Engineer: The target is prefoldin subunit beta from Euryarchaeota: MRSMCSDMSSAGDQGDKMSKEIPPNVQHQIQQFQQLQQQYEMIVSQTQRIALEEREIDLALAELEKSNEEKVYKNVGSVMIKAERVKVIEELKSRKEDISVRKQSLERQEKRTGEKLKELQSKLQSLLAGKT

The starting minibinder is: DLSEALYKMAKNLQADVPPGVKVQMILNQDGSVDFIVIVSSDGGGVTEEDIAELLKQFSEAAKKVVMKYALKKAMEKMKKSKSQ

This is the structural model for those sequences.
């Protein structure tokens, strides 16, 4: 699916040449496909980024929960500060809860957009094959 | 993509992290990057100056990756605008 979107994304430059031989209704569907493909790629990127953030938070929590004697430091801009372990754990758990909700929403959006993209791709392939 | 580039940067820098110290990167939703340094009891030889330098090293490396990627995206947008 993602590799097929990459193949179709390059069709934008060839779309000008194809528009001379293609009916306006098919030309509009190609434009819709390109717009949907860009939207899908953005949603996929956001989904991947939020999944990585969740994974990193889980790793941080696992490390912090190994011992209650750990010293914790973090950056605020370019400045290092010493942080309270318990407060960092509470903050990370709260961030994980927020991320979990957003992750589910993004995954649903990715599925819906991917299904629409797949449907439109099949329709375009059928229309282009019928012209042969 | 940005997340993969930041992950690779962090892995490369992990070799410079002393024993008893863990550096955790968190990519925020606004695109900023946070670093958390966790020092176990085994890391008692690590000074706060060492930790500050480590955080500076990771932060500066992350800034370079973010800036490189922002430039790459801007150039891709200019390319698409011209092909219209």
């Amino acid at each position: 699916m993602r590799s097929m979107c990459s193949d179709m994304s390059s069709a934008g430059d060839q779309g000008d040449k194809m528009s001379k031989e293609i009916p306006p209704n098919v030309q509009h569907q190609i434009q819709q496909f390109q717009q949907l493909q860009q939207q899908y790629e953005m949603i996929v990127s956001q989904t991947q980024r939020i999944a990585l953030e969740e994974r990193e938070i889980d790793l941080a929590l696992a490390e912090l929960e190994k011992s209650n004697e750990e010293k914790v430091y973090k950056n605020v801009g370019s400045v290092m500060i010493k942080a309270e372990r318990v407060k960092v754990i509470e903050e990370l758990k709260s961030r994980k809860e927020d991320i979990s909700v957003r992750k589910q929403s993004l995954e649903r959006q990715e599925k819906r957009t991917g299904e629409k993209l797949k449907e439109l791709q099949s329709k375009l392939q059928s229309l282009l094959a019928g012209k042969t | 993509d940005l997340s993969e580039a930041l992950y690779k940067m962090a892995k490369n820098l992990q070799a410079d992290v002393p024993p008893g110290v863990k550096v955790q990167m968190i990519l925020n939703q606004d695109g900023s990057v946070d670093f958390i340094v966790i020092v176990s009891s085994d890391g008692g030889g690590v000074t706060e100056e060492d930790i500050a330098e480590l955080l500076k090293q990771f932060s500066e490396a992350a800034k370079k990756v973010v800036m490189k990627y922002a430039l790459k995206k801007a150039m891709e947008k200019m390319k698409k605008s011209k092909s219209q």

Analyst: All structures and effects on binding here are a model's predictions, presumably reasonable guesses, and none is measured.

Engineer: Can K22R, L27M and F35H together be regarded as beneficial for engaging the target?

Analyst: No, they are predicted to be highly detrimental. Binder F35 pairs its backbone with target N75, whereas H35 hydrogen-bonds to target E91. The pose shifts, and binder I36 takes over the pairing, which suggests a slipped strand. R22 moves from target E63 to L59 and A60, and M27 leaves target R49. The starting design remains the template.

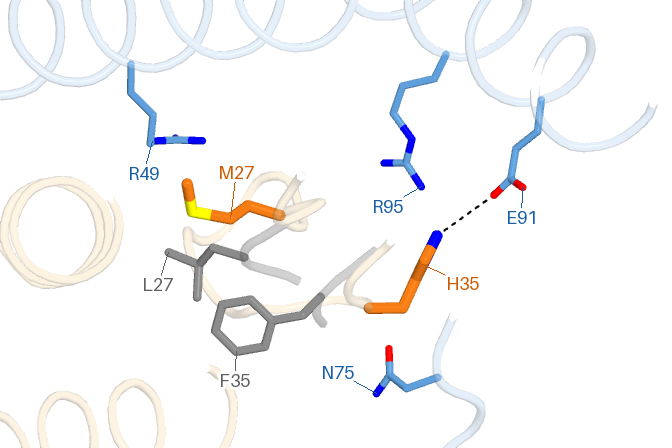
F35H and L27M near target R49, N75, E91 and R95, with the old binder laid onto the new pose, old side chains gray, new ones orange and target residues blue. Here and below, any dashes link polar atoms that lie close in one sampled model; the text goes by what most predictions agree on, which may be fewer bonds.

Engineer: Judge the Q29Y variant: does binding drop?

Analyst: No, predicted binding holds steady. This loop glutamine hydrogen-bonds with target R49 and R102. Tyrosine bonds with Q46 and E53 instead and lies against I50, R102 and L106, apparently an even trade. It is not kept.

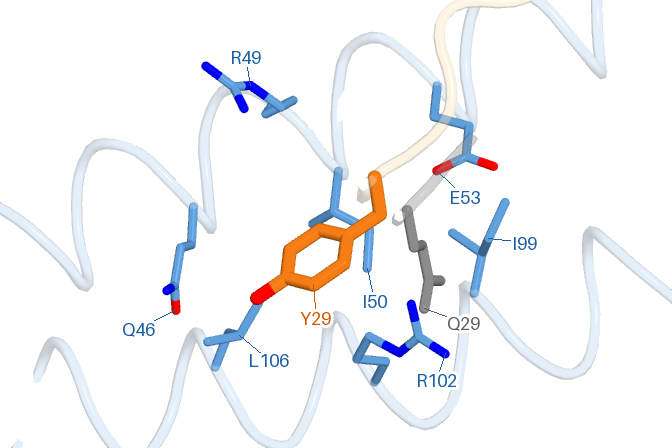
Q29Y among target Q46, R49, I50, E53, R102 and L106.

Engineer: Is V37A likely to gain or lose affinity?

Analyst: Likely neither; predicted affinity holds, and the template stays. This position in the binder's second strand pairs with target Y73 through the backbone, which alanine does too.

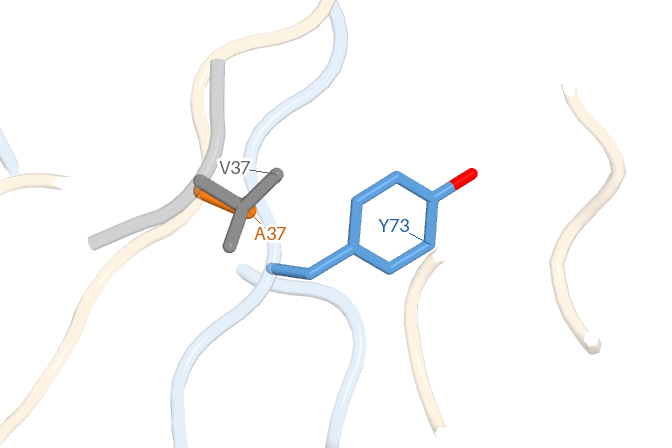
V37A beside target Y73.

Engineer: Identify the impact of F35Y, I36P and S59D on binding strength.

Analyst: Predicted strength decreases sharply, and the binder cannot be placed reliably. In the template, F35 pairs with target N75, I36 rests on target L92, and S59 grazes N75. Proline lacks an amide hydrogen and may distort the pairing strand, but its effect is not isolated.

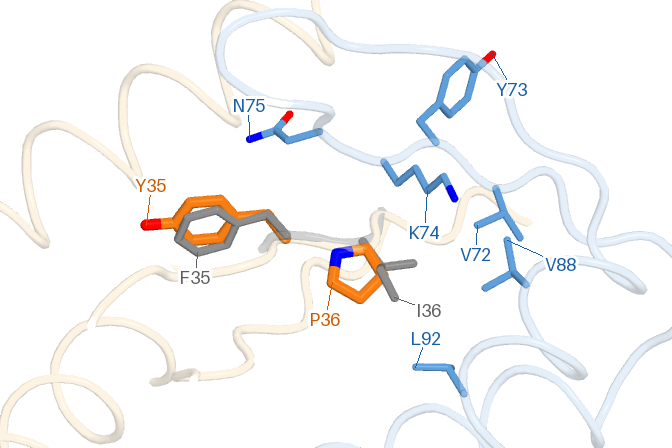
F35Y and I36P near target V72 through N75, V88 and L92.

Engineer: True or false: with V33I, I38R and K80M, the binder no longer binds as well as the template.

Analyst: False; it is predicted to bind about as well. R38 retains isoleucine's packing against target E63, L64 and E70 and adds salt bridges to both glutamates. I33 and M80 contribute little contact, while binder E48 loses its hydrogen bond to target Y73. The template stays.

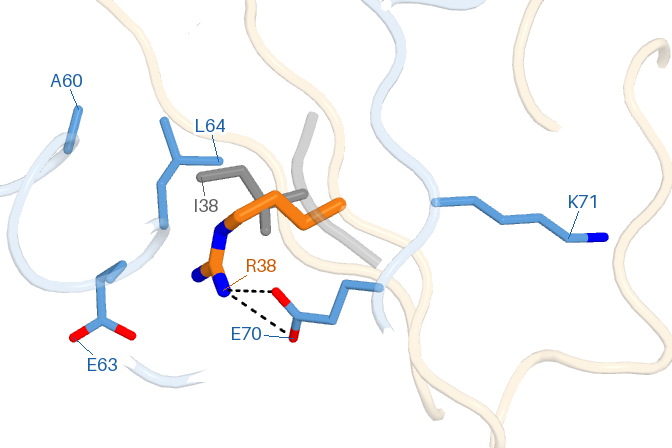
I38R beside target E63, L64 and E70.

Engineer: Can Q24W, N28H and Q29L be regarded as beneficial?

Analyst: No, they are predicted to be inconsequential and are not kept. On the first strand, W24 spreads from target A60 onto L59 and E63, and H28 keeps the hydrogen bond to target R95 while adding E53. L29 exchanges hydrogen bonds for packing against target Q46, R49, I50 and R102. The broader contact brings no evident benefit.

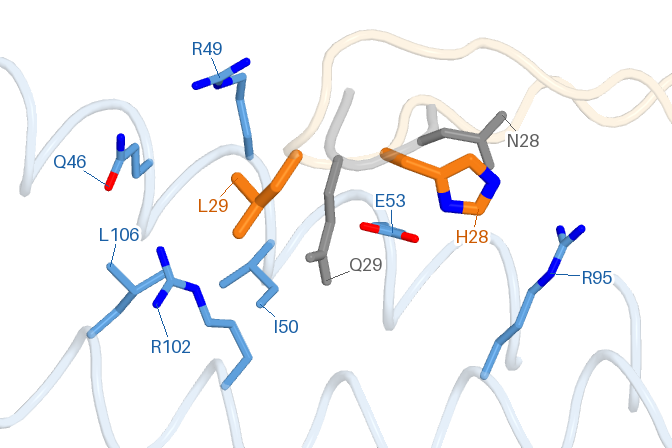
Q29L and N28H among target Q46, R49, I50, E53, R95 and R102.

Engineer: Judge D34Q: does binding drop?

Analyst: No, modelled binding holds steady, leaving the template unchanged. The salt bridge from binder D34 to target R95 becomes a neutral hydrogen bond, so the charge seems dispensable.

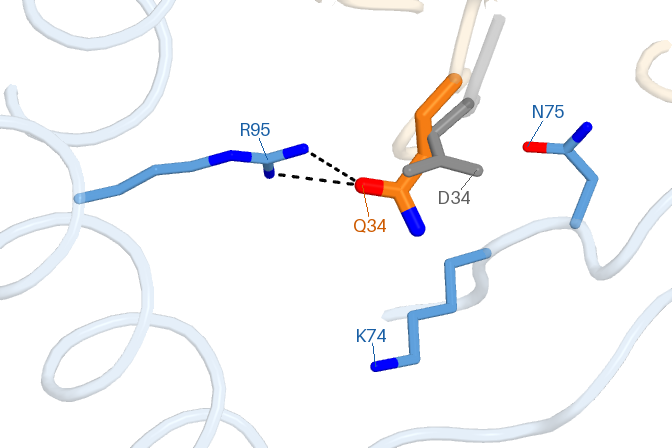
D34Q near target K74, N75 and R95.

Engineer: Assess whether the Q24V, L27F and D34F variant gains or loses affinity.

Analyst: It is expected to lose affinity. V24 still meets target A60, and F27 still meets R49, but F34 gives up the R95 salt bridge and only brushes N75 and L92. Farther along, binder V39 loses its backbone pairing with target K71. The second strand may sit less well, though no single mutation can be blamed.

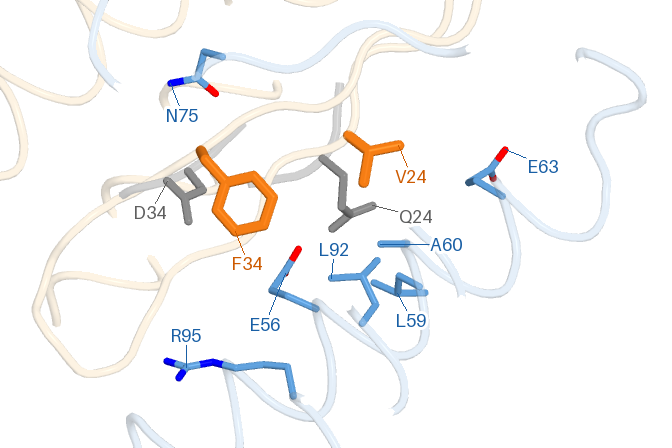
Q24V and D34F with target A60, E63, N75, L92 and R95.

Engineer: What is the impact of N28S, D34R and E48F on binding strength?

Analyst: Computed strength is essentially unaffected, so the template stays. S28 and R34 both surrender their bonds to target R95, which argues against the lost salt bridge alone explaining the previous result. In the binder's second helix, F48 loses the hydrogen bond to target Y73 but lies against Y73 and M80, a hydrophobic patch that may compensate.

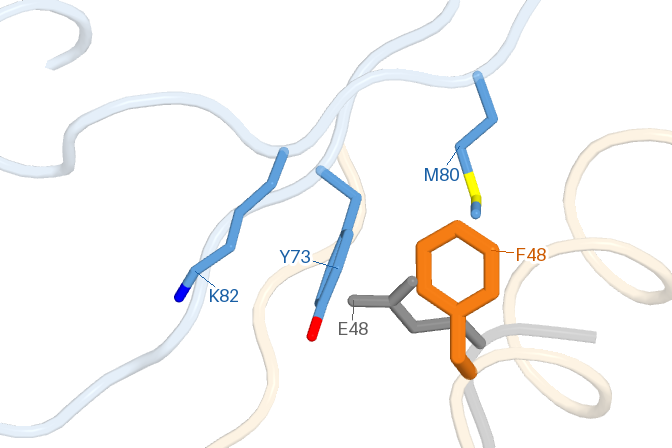
E48F beside target Y73, M80 and K82.

Engineer: True or false: with L27Y, I38A and E48N, the binder falls short of the template.

Analyst: True, it is predicted to bind far less well. Y27 adds hydrogen bonds to target R49 and E56, and N48 keeps the bond to Y73, though not the packing. A38 leaves target E63, L64 and E70 and touches E69 instead. Arginine covers that patch and is tolerated, so lost bulk at 38 is a plausible but unisolated cause.

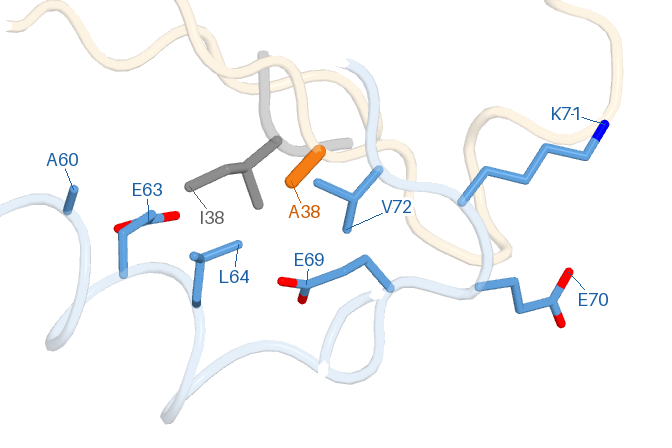
I38A near target E63, L64, E69 and E70.

Engineer: Can F35D alone be regarded as beneficial?

Analyst: No, it is predicted to be severely detrimental, with no dependable binding arrangement. F35 bonds to target N75 through its backbone, yet the side chain evidently matters. Aspartate favors strands poorly and replaces a large hydrophobic group with a charge, so it may undermine both the N75 contact and the binder's fold.

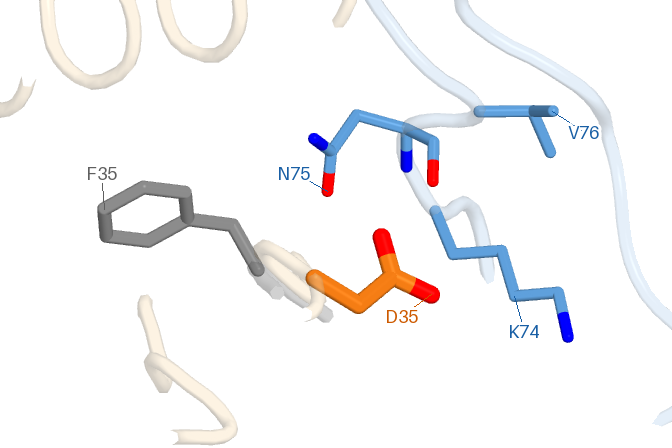
F35D laid onto the earlier design's pose, beside target K74, N75 and V76.

Engineer: Judge V39Y: does binding drop?

Analyst: Yes, predicted binding drops. Just past the second strand, tyrosine still contacts target Y73 but loses valine's backbone pairing with K71. Binder I38 leaves target E70, and binder I51 leaves M80. The large ring may displace its neighbors, despite new polar contacts elsewhere with target E69 and K82.

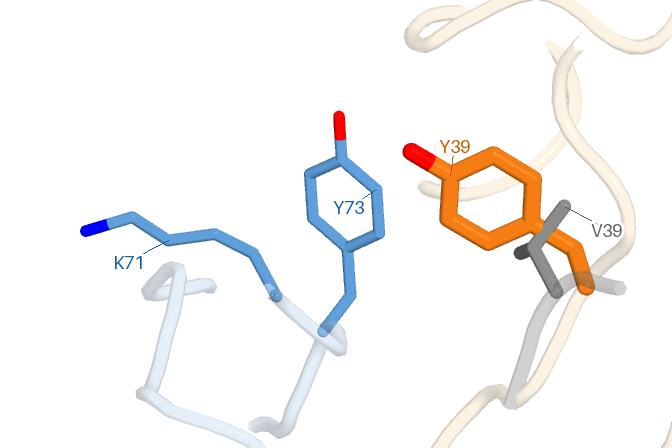
V39Y beside target K71 and Y73.

Engineer: Is the Y7H, L27W and I36L variant likely to gain or lose affinity?

Analyst: Likely neither; computed affinity holds. H7, in the first helix, hydrogen-bonds to target E56. W27 moves from target R49 to E53 and R95, and L36 from L92 to K74, while binder Q29 lets go of R102. These exchanges seem to cancel, and the template stays.

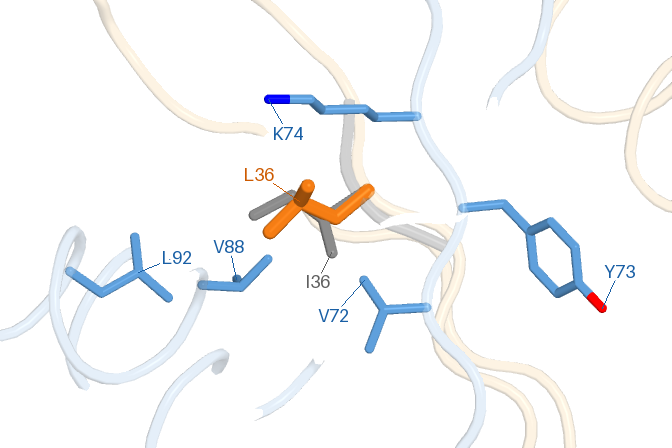
I36L among target V72, Y73, K74, V88 and L92.

Engineer: Identify the impact of V37I on binding strength.

Analyst: Predicted strength increases, and this becomes the template. I37 keeps the backbone pairing with target Y73. Binder L55 gains contact with target N75 and binder N28 a backbone hydrogen bond with R49, while Q29 loses target R102. The extra methyl group may adjust packing between the binder's strand and helix, but the residue's own contacts don't explain the gain.

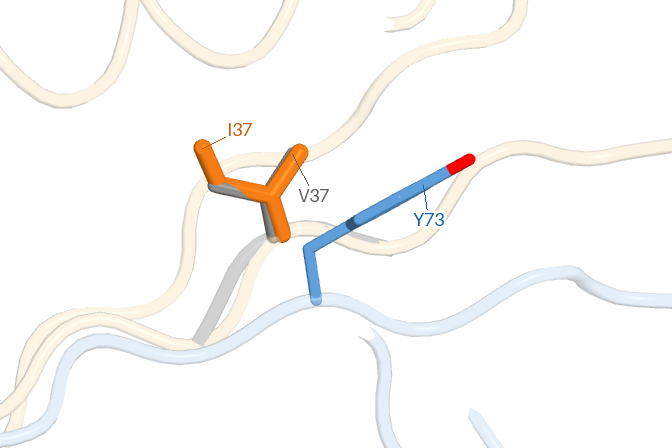
V37I beside target Y73.

Engineer: True or false: adding Q29Y, V39P and S59M leaves it binding less well than this template.

Analyst: False; it is predicted to bind better, and all three are carried forward. P39 cannot donate valine's backbone hydrogen bond to target K71, but nestles against E69, V72 and Y73, so that bond is not essential. M59 reaches from the second helix to target N75 and S78, where serine has no lasting contact. Y29 trades target I50 for R102 and still bonds with E53. Q29Y alone is neutral on the starting design, which points toward the other two without proving it.

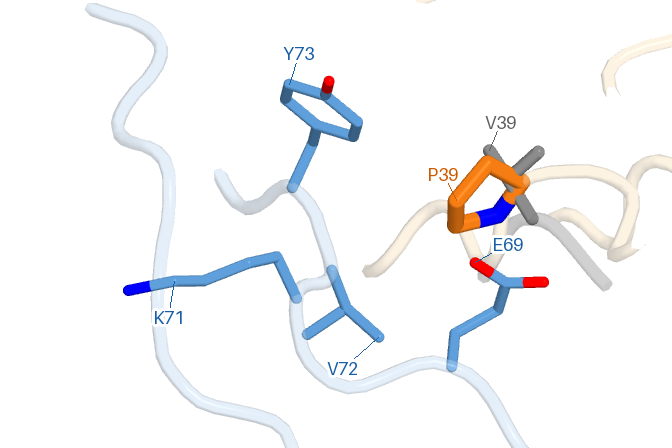
V39P among target E69, K71, V72 and Y73.

Engineer: Can Y7T, Q24L and I37W be regarded as beneficial?

Analyst: No, they are predicted to be detrimental. In this template, Y7 lies against target L52 and E56 and hydrogen-bonds to E56; the short threonine loses all of that. Binder I26 also leaves E56. L24 retains target A60 and E63, and W37 keeps its pairing while leaning on Y73. The visible losses center on E56, though tryptophan's bulk could contribute.

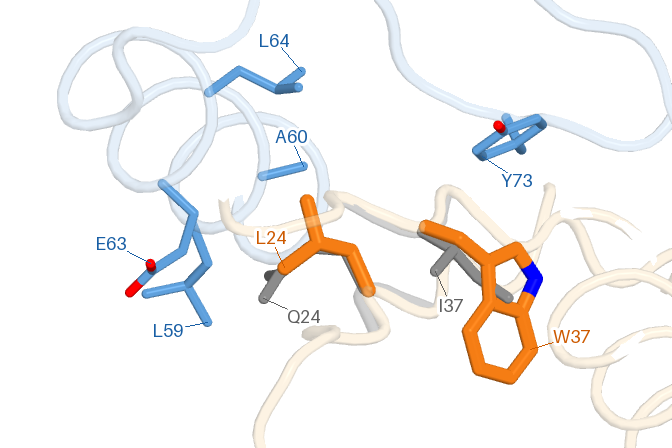
Q24L and I37W with target A60, E63 and Y73.

Engineer: Judge the M25A, Y29V and S40A variant: does binding drop?

Analyst: Yes, predicted binding drops steeply. V29 loses target R102 but touches I50 and makes backbone hydrogen bonds with R49 and E53. Positions 25 and 40 only skim the target before and after, yet binder Y7 loses its hold on E56. Perhaps M25 in the first strand supports the first helix from within, but the contacts don't establish that.

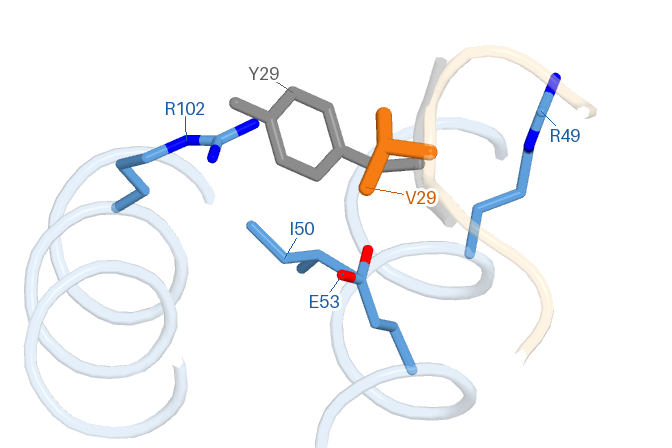
Y29V among target R49, I50, E53 and R102.

Engineer: Which design comes out best overall?

Analyst: The one carrying Q29Y, V37I, V39P and S59M, which has a confidently modelled interface and is predicted to bind better than the start: DLSEALYKMAKNLQADVPPGVKVQMILNYDGSVDFIIIPSSDGGGVTEEDIAELLKQFMEAAKKVVMKYALKKAMEKMKKSKSQ

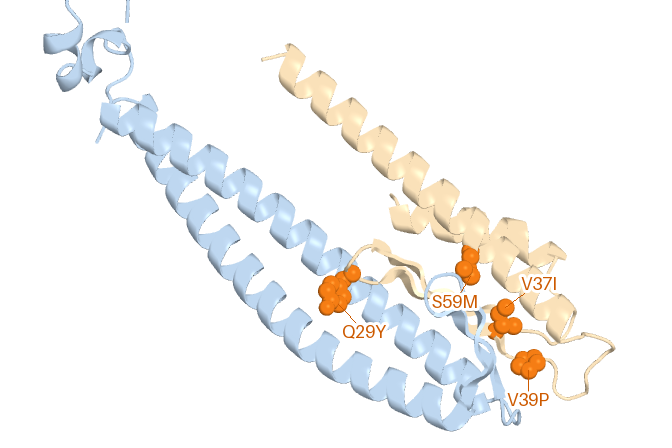
The whole final complex, with the target pale blue, the binder pale orange and side chains that differ from the start as orange spheres.

Engineer: What does this target want from a binder?

Analyst: The predictions favor a strand whose positions 35 and 37 pair with the backbone of target N75 and Y73. They favor phenylalanine at 35, isoleucine at 37 and, probably, a side chain at 38 long enough to cover target E63 and L64. Compact proline fits at 39. From the second helix, hydrophobic I51, A52, L55 and M59 cover target Y73, M80, N75 and S78. Binder Y7 and I26 meet the target helix around E56, and variants that lose those contacts fare worse.

Binder positions 24, 28, 29 and 34 accept several substitutions, and extra contacts there do not reliably help. The predictions disfavor aspartate at 35 and tyrosine at 39. On the weaker evidence of combined mutations, they also disfavor histidine at 35, proline within the pairing strand, and shrinking Y7, M25 or I38 to small residues.